A minibinder against an Actinomycetes HEAT repeat protein

The starting design is a helical minibinder of 66 residues that rests its first and third helices on a HEAT repeat domain-containing protein from Actinomycetes. All structures and outcomes here are model predictions, not experimental results.

Target: MSVRFVPHTALAREEVEKLAEQFDWELYSTKAIAGNSPSQQIWLTPDRGAAVYWIEDDLLQVDYIMIAGPDRGSTVELVRERIGVHDNATMAELFDSTRDGVAVMNALRMLCVHCSGPFDPEMFALFRWAMNDPEPLVRRIAVFCAGRVDWEELDPLFAFLQEHDPEEEVRDEARRTIAERNRVESAKA

Starting design: MKKVLKNAILRQLEGYPKEAEEIKELMEKNPDDDEFFRKLDEIIMSGLEAGKSKEEIAKIILEKLR

Folding the sequences together gives this model.
């Protein structure tokens, strides 16, 4: 189980480093990018209860914080308190502060990282609107990003676009997304 | 969120017909009316997912929310 945070700015990496110094987190690993694998810095809390990742994901074009480990709760709260990270309200504002399709697509990439927990109807609505956007590239990116979110409520939206979207590229993305999600679900069985 | 995604709605209206200006005016008259925007969201989304034309959706908006 892990918690992912999208920071407001790339300067958040420096803030993670400051927390690591303040709380004696041990730098465990620095992985350079190999092919399309993301760059990572990983710190361990002194009690080994949590691992804090700074991730630069070139596929999503998003930098983010991930916190894993059996005793991560206090570390999650510390990061939420000390680092400027998005919550549901600020994430929604990214979509409501622009009419520019490129900005919406960037927000979608951040949104799929943000949506790492239980189903949230307000965040779901952001995907739903984007999958019905007038620009086909926005719809395609919405499918790509939403496909990474483990909410079964998204599956009817993919099915609708696969069957009905006027653009072949959007239908193809929806088809691939459904196939991958079915593959993952079958592996669990 | 109580506040609807106003800019998402405005992006949809770029492809709507001549009624778009009247709908934008309704949005401006009701800037903090959460029930108005909830209804607007529902009409647009349900219409798109039912395959209704942009003209049909716009007429329903004006018919129900004026």

Binder residues L5, A8, I9 and Q12 on helix 1 and D41, I44 and M45 on helix 3 surround target W129. Binder R11 forms salt bridges with D133 and E135 in a target loop, and binder E49 pairs with target R128. Each candidate makes substitutions in the working design, the best binder so far, and is compared with it.

Candidate 1. N7->G and A8->F, both in helix 1, are expected to give a much stronger binder. Glycine gives up the hydrogen bonds to target D96, while F8 keeps alanine's contact with target W129 and also reaches N132. The larger ring plausibly fills space that alanine leaves empty, though the substitutions are not tested apart. Both enter the working design.

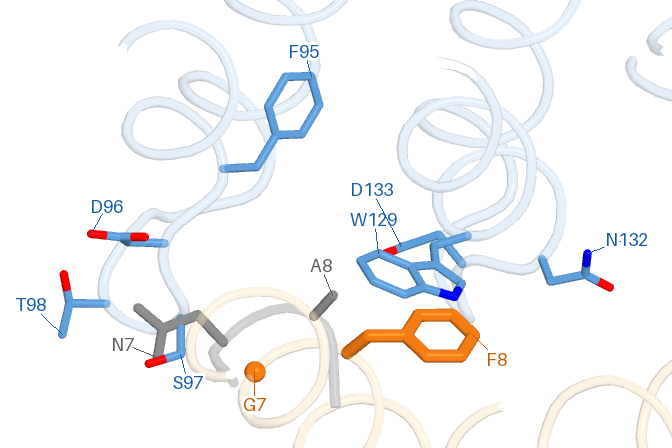
N7->G and A8->F near target D96, W129 and N132, with old side chains gray, new ones orange and target residues blue. The close-ups each come from a single predicted structure, whose polar contacts are dashed; the discussion ignores those that don't recur across predictions.

Candidate 2. With V4->I in helix 1 and K54->Q in helix 4, a much weaker binder is expected. Position 4 shifts from target F95 and W129 to A92 and L126. Q54 grazes target P134, where lysine has no steady contact. These modest rearrangements do not explain so large a loss.

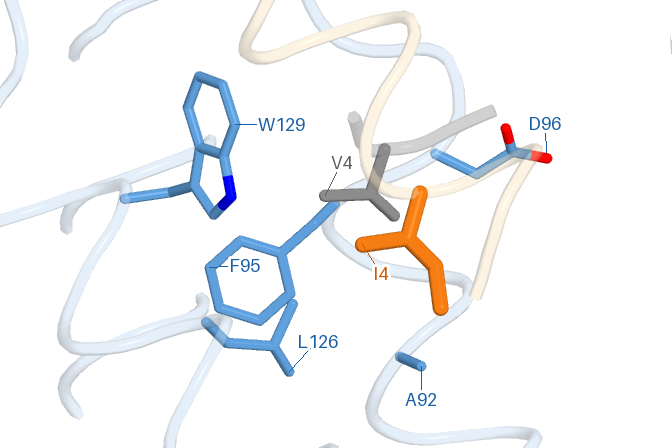
V4->I among target A92, F95, L126 and W129.

Candidate 3. V4->N and R11->K in helix 1 are expected to weaken binding greatly, and the binder cannot be placed reliably. Asparagine puts a polar group where valine meets target F95 and W129. Lysine keeps the charge but lacks the branched tip that arginine offers target D133. Either could be costly.

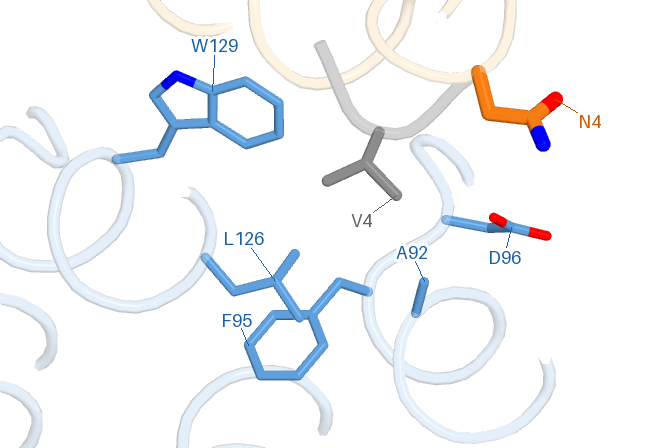
V4->N overlaid on the earlier pose, near target F95 and W129.

Candidate 4. Helix 3 takes D41->V and L48->F, and the expected result is a far weaker binder. It sits differently, with V41 against target F160 and F48 against target F119, F124 and E153, whereas L48 only brushes target N132 and F160. Losing the hydrogen bond from D41 to target W129 may help dislodge it.

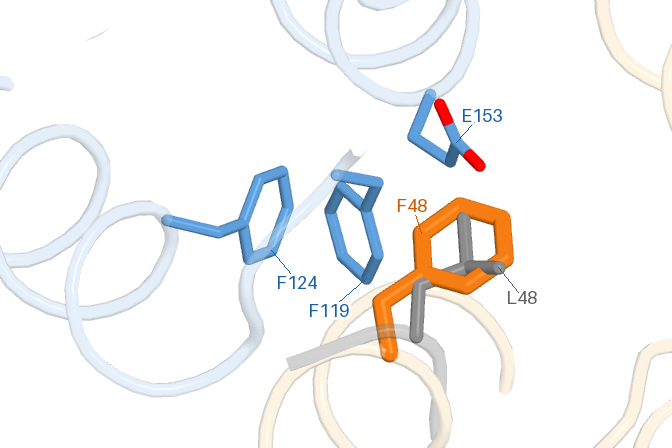
L48->F near target F119, F124 and E153, with the old binder overlaid on the new pose.

Candidate 5. L5->R with Q12->V, in helix 1, is expected to make a much weaker binder. R5 still lies against target W129, but brings charge to a hydrophobic contact. V12 loses glutamine's hydrogen bond to the backbone of target N132 and only skims P134. A new salt bridge from binder E42 to target R128 apparently cannot compensate.

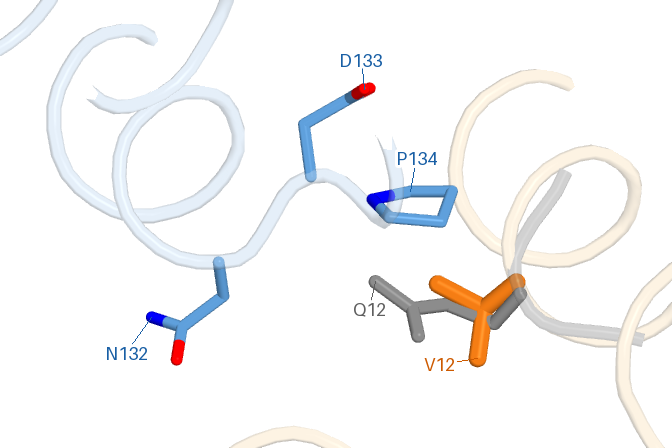
Q12->V beside target N132, D133 and P134.

Candidate 6. Combining R11->N and E49->Q gives a much weaker predicted binder, with no dependable pose. The neutral amides cannot reproduce the salt bridges to target D133 and R128, respectively, which may account for the loss.

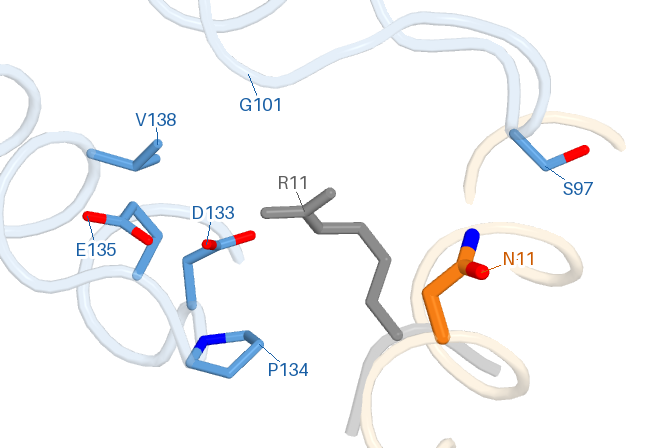
R11->N overlaid on the earlier pose, near target D133, P134 and E135.

Candidate 7. K3->R in helix 1, with F37->W and E49->K in helix 3, is expected to be a stronger binder. Position 3 moves its salt bridge from target D96 to E93 while still touching D96. Position 49 trades its bridge to target R128 for packing against F160, so that bridge appears dispensable. Neither ring at position 37 steadily touches the target. Binder F8 leaves target N132 and gains F95, L126 and A130. Credit cannot be divided, and all three substitutions are carried forward.

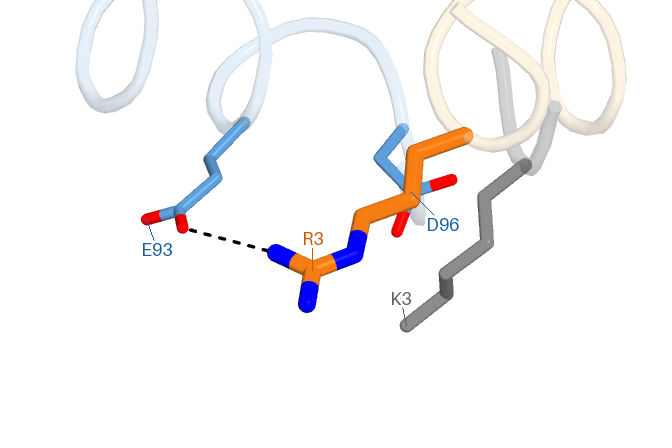
K3->R beside target E93 and D96.

Candidate 8. R3->E and D41->N are expected to yield a far weaker binder, whose placement is uncertain. E3 would face the like charges of target E93 and D96. N41 might keep aspartate's hydrogen bond to target W129, but not the salt bridge it now makes with R128.

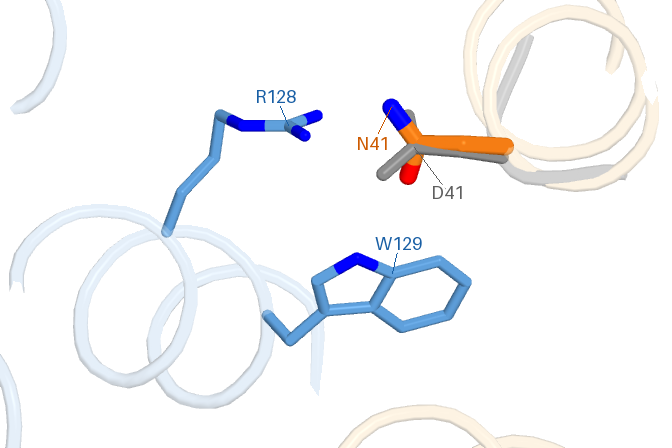
D41->N overlaid on the earlier pose, beside target R128 and W129.

Candidate 9. For R11->H, Q12->S and K54->E, predicted binding is much weaker and no clear pose emerges. In the working design, R11 links the backbone of target R99 with D133 and E135, and Q12 reaches the backbone of target N132. Histidine and serine are probably too short for these roles. The replaced K54 only grazes target P134.

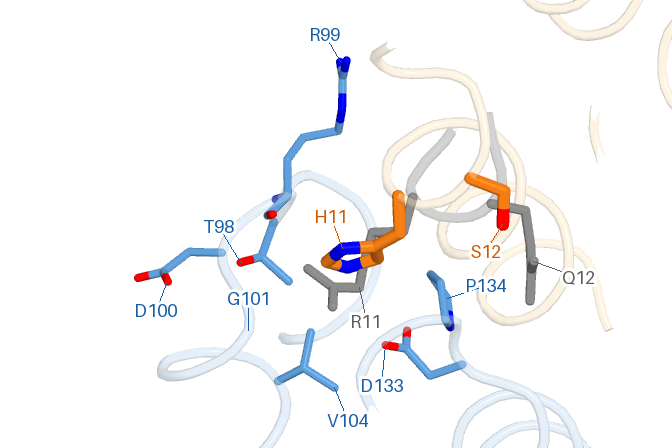
R11->H and Q12->S overlaid on the earlier pose, near target R99, D133 and P134.

Candidate 10. V4->D with M45->Y is expected to be a much weaker binder, and its position is unresolved. Aspartate would bring charge to valine's hydrophobic site on target F95 and L126. Tyrosine may fit poorly where flexible methionine lies across target R128, W129 and N132.

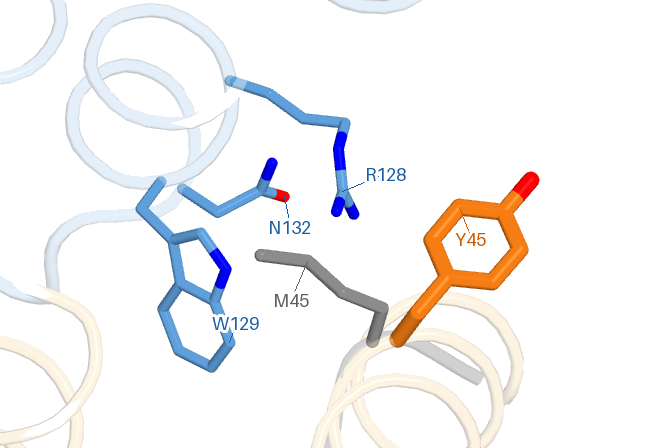
M45->Y overlaid on the earlier pose, beside target R128, W129 and N132.

Candidate 11. Helix 1 receives L5->M and L10->H, and expected binding falls sharply. Both positions keep their target partners, W129 and R99 respectively. Nearby, however, binder F8, I9 and R11 lose packing against target L126, W129 and R99, in that order. This suggests a less snug helix 1, although binder L48 gains contact with target N132.

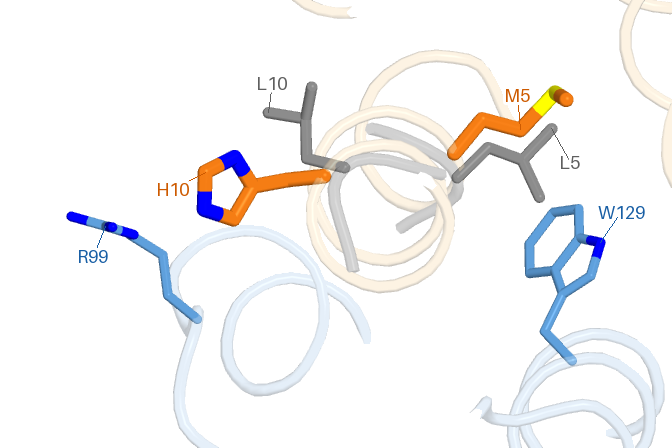
L5->M and L10->H with target W129 and R99.

Candidate 12. L10->I and R11->D make a far weaker predicted binder that lacks a reliable pose. Aspartate would probably be repelled by target D133 and E135, which attract arginine. Isoleucine may also disturb leucine's fit against target R99.

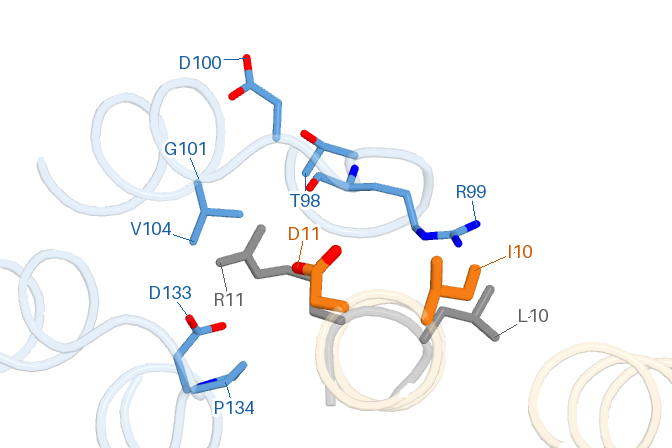
L10->I and R11->D overlaid on the earlier pose, near target R99 and D133.

Candidate 13. With R3->K, F8->K and M45->F, the design is expected to be a much weaker binder. It relocates: K8 meets target Q61, F45 meets target R140, I141 and F144, and K3 has no steady partner. Lysine is probably ill suited to the hydrophobic pocket that F8 occupies beside target W129.

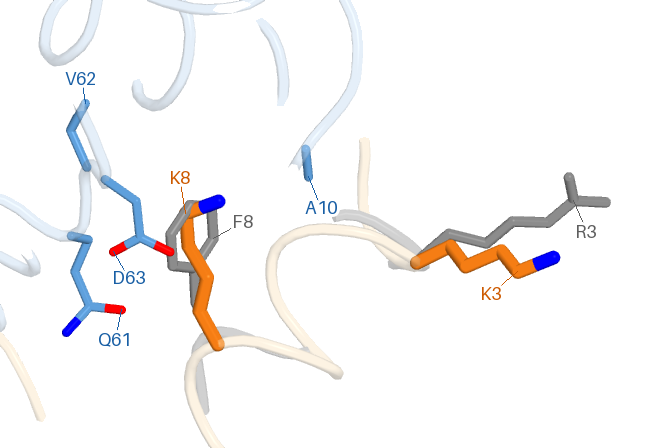
F8->K and R3->K near target Q61, V62 and D63, with the old binder overlaid on the new pose.

Candidate 14. R11->G and the loop substitution E14->Y are expected to weaken the binder greatly, leaving its placement unclear. E14 has no steady target contact, so the likelier cause is glycine, which removes arginine's links to target R99, D133 and E135 and may loosen the helix.

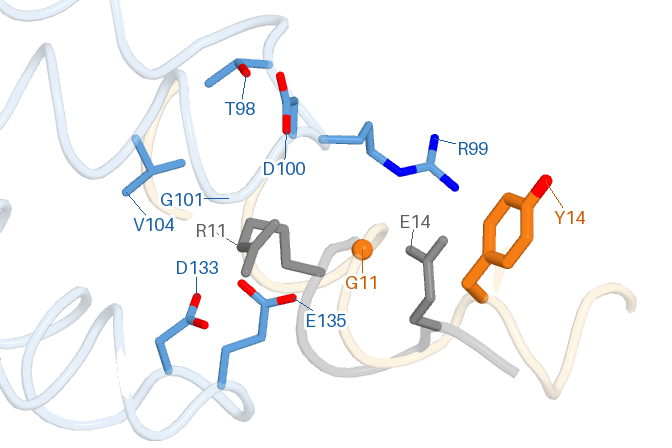
R11->G and E14->Y overlaid on the earlier pose, near target R99, D133 and E135.

Candidate 15. R3->I, R11->A and L48->I give a much weaker predicted binder, again without a trustworthy pose. L48 only skims target N132, so removing the arginines that pair with target E93, D133 and E135 probably matters more.

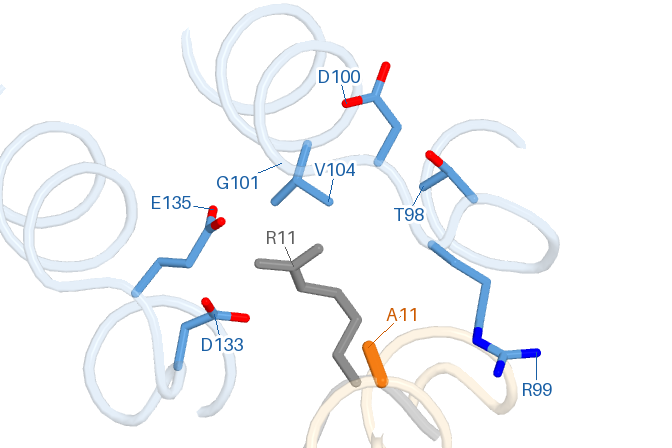
R11->A overlaid on the earlier pose, near target R99, D133 and E135.

Candidate 16. V4->I and L13->F in helix 1 are expected to give a stronger binder. Position 4 keeps target L126 and exchanges F95 for A92 and E122, while position 13 has no steady target contact before or after. Binder M1 loses target L126, and binder R3 loses its bridge to target E93. Since V4->I also appears in the much weaker candidate 2, its companion or the surrounding sequence may decide the result; the contacts do not settle it. Both substitutions join the working design.

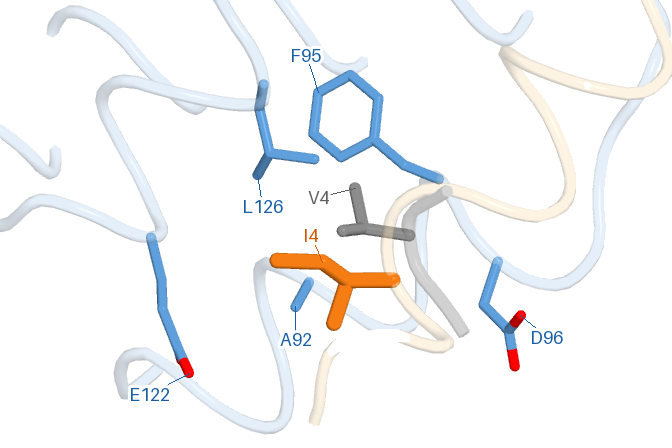
V4->I among target A92, F95, E122 and L126.

Candidate 17. K2->Y, F8->Y and R11->N, all in helix 1, are expected to produce a far weaker binder, and no pose is convincing. Y8 adds a hydroxyl to a ring enclosed by target F95, V104, L126, W129 and A130, while N11 forfeits arginine's salt bridges. Both look more disruptive than replacing K2, which has no steady partner.

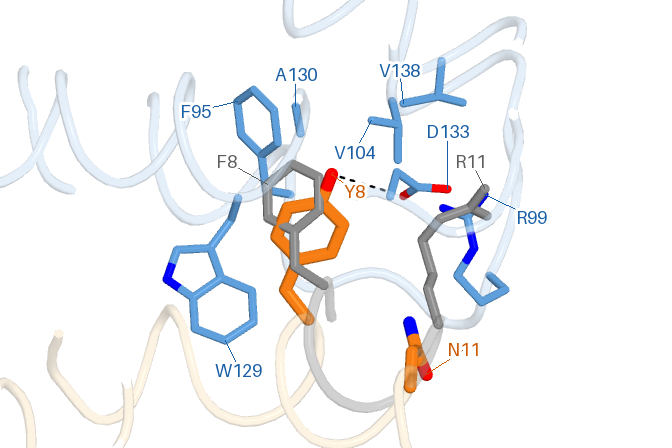
F8->Y and R11->N near target F95, V104, W129 and D133.

Candidate 18. F8->K, Q12->E and, in helix 2, K24->E lead to much weaker predicted binding and an uncertain pose. E24 could relieve the repulsion between K24 and target R99. Any benefit seems outweighed by charge in the hydrophobic pocket, by loss of glutamine's hydrogen bond to target N132, or by both.

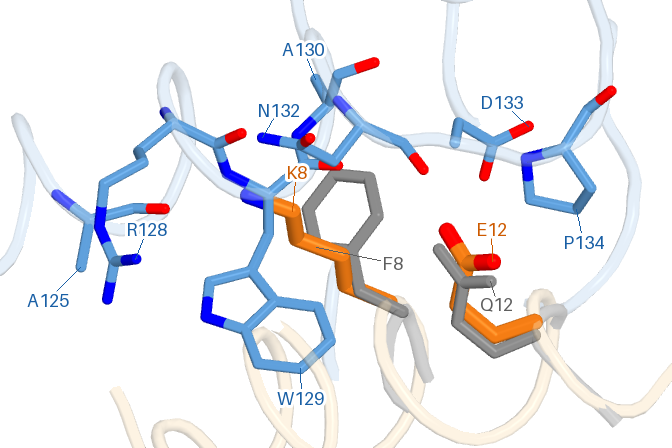
F8->K and Q12->E overlaid on the earlier pose, near target W129, N132 and D133.

The best design is candidate 16, which is expected to be a much stronger binder than the start. It carries K3->R, V4->I, N7->G, A8->F, L13->F, F37->W and E49->K.

Final design: MKRILKGFILRQFEGYPKEAEEIKELMEKNPDDDEFWRKLDEIIMSGLKAGKSKEEIAKIILEKLR

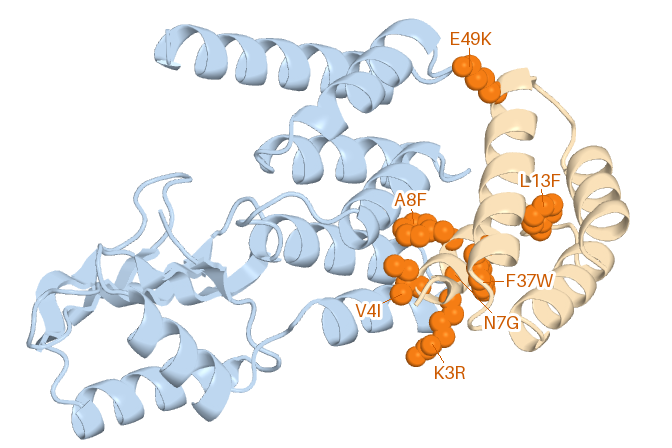
The final complex, with the target pale blue, the binder pale orange and side chains that differ from the start as orange spheres.

The predictions favor a hydrophobic face built around target W129. Binder position 8 suits phenylalanine, in the pocket formed by target F95, V104, L126, W129 and A130. Position 4 suits a branched hydrophobic residue, and binder L5, I9, I44 and M45 cover the tryptophan, while L10 rests against target R99.

Around that face, they favor specific polar partners: binder R11 for target D133, E135 and the R99 backbone, binder Q12 for the target N132 backbone, and binder D41 for target R128 and W129. Salt bridges from binder positions 3 and 49 appear optional.

They disfavor polar or charged residues at binder positions 4, 5 and 8, aromatic residues at 45, and replacement of Q12 or D41. Most consistently, every candidate that replaces R11, even with lysine, lacks a reliable pose. Because the substitutions always come in combination, these preferences are inferred from patterns across candidates.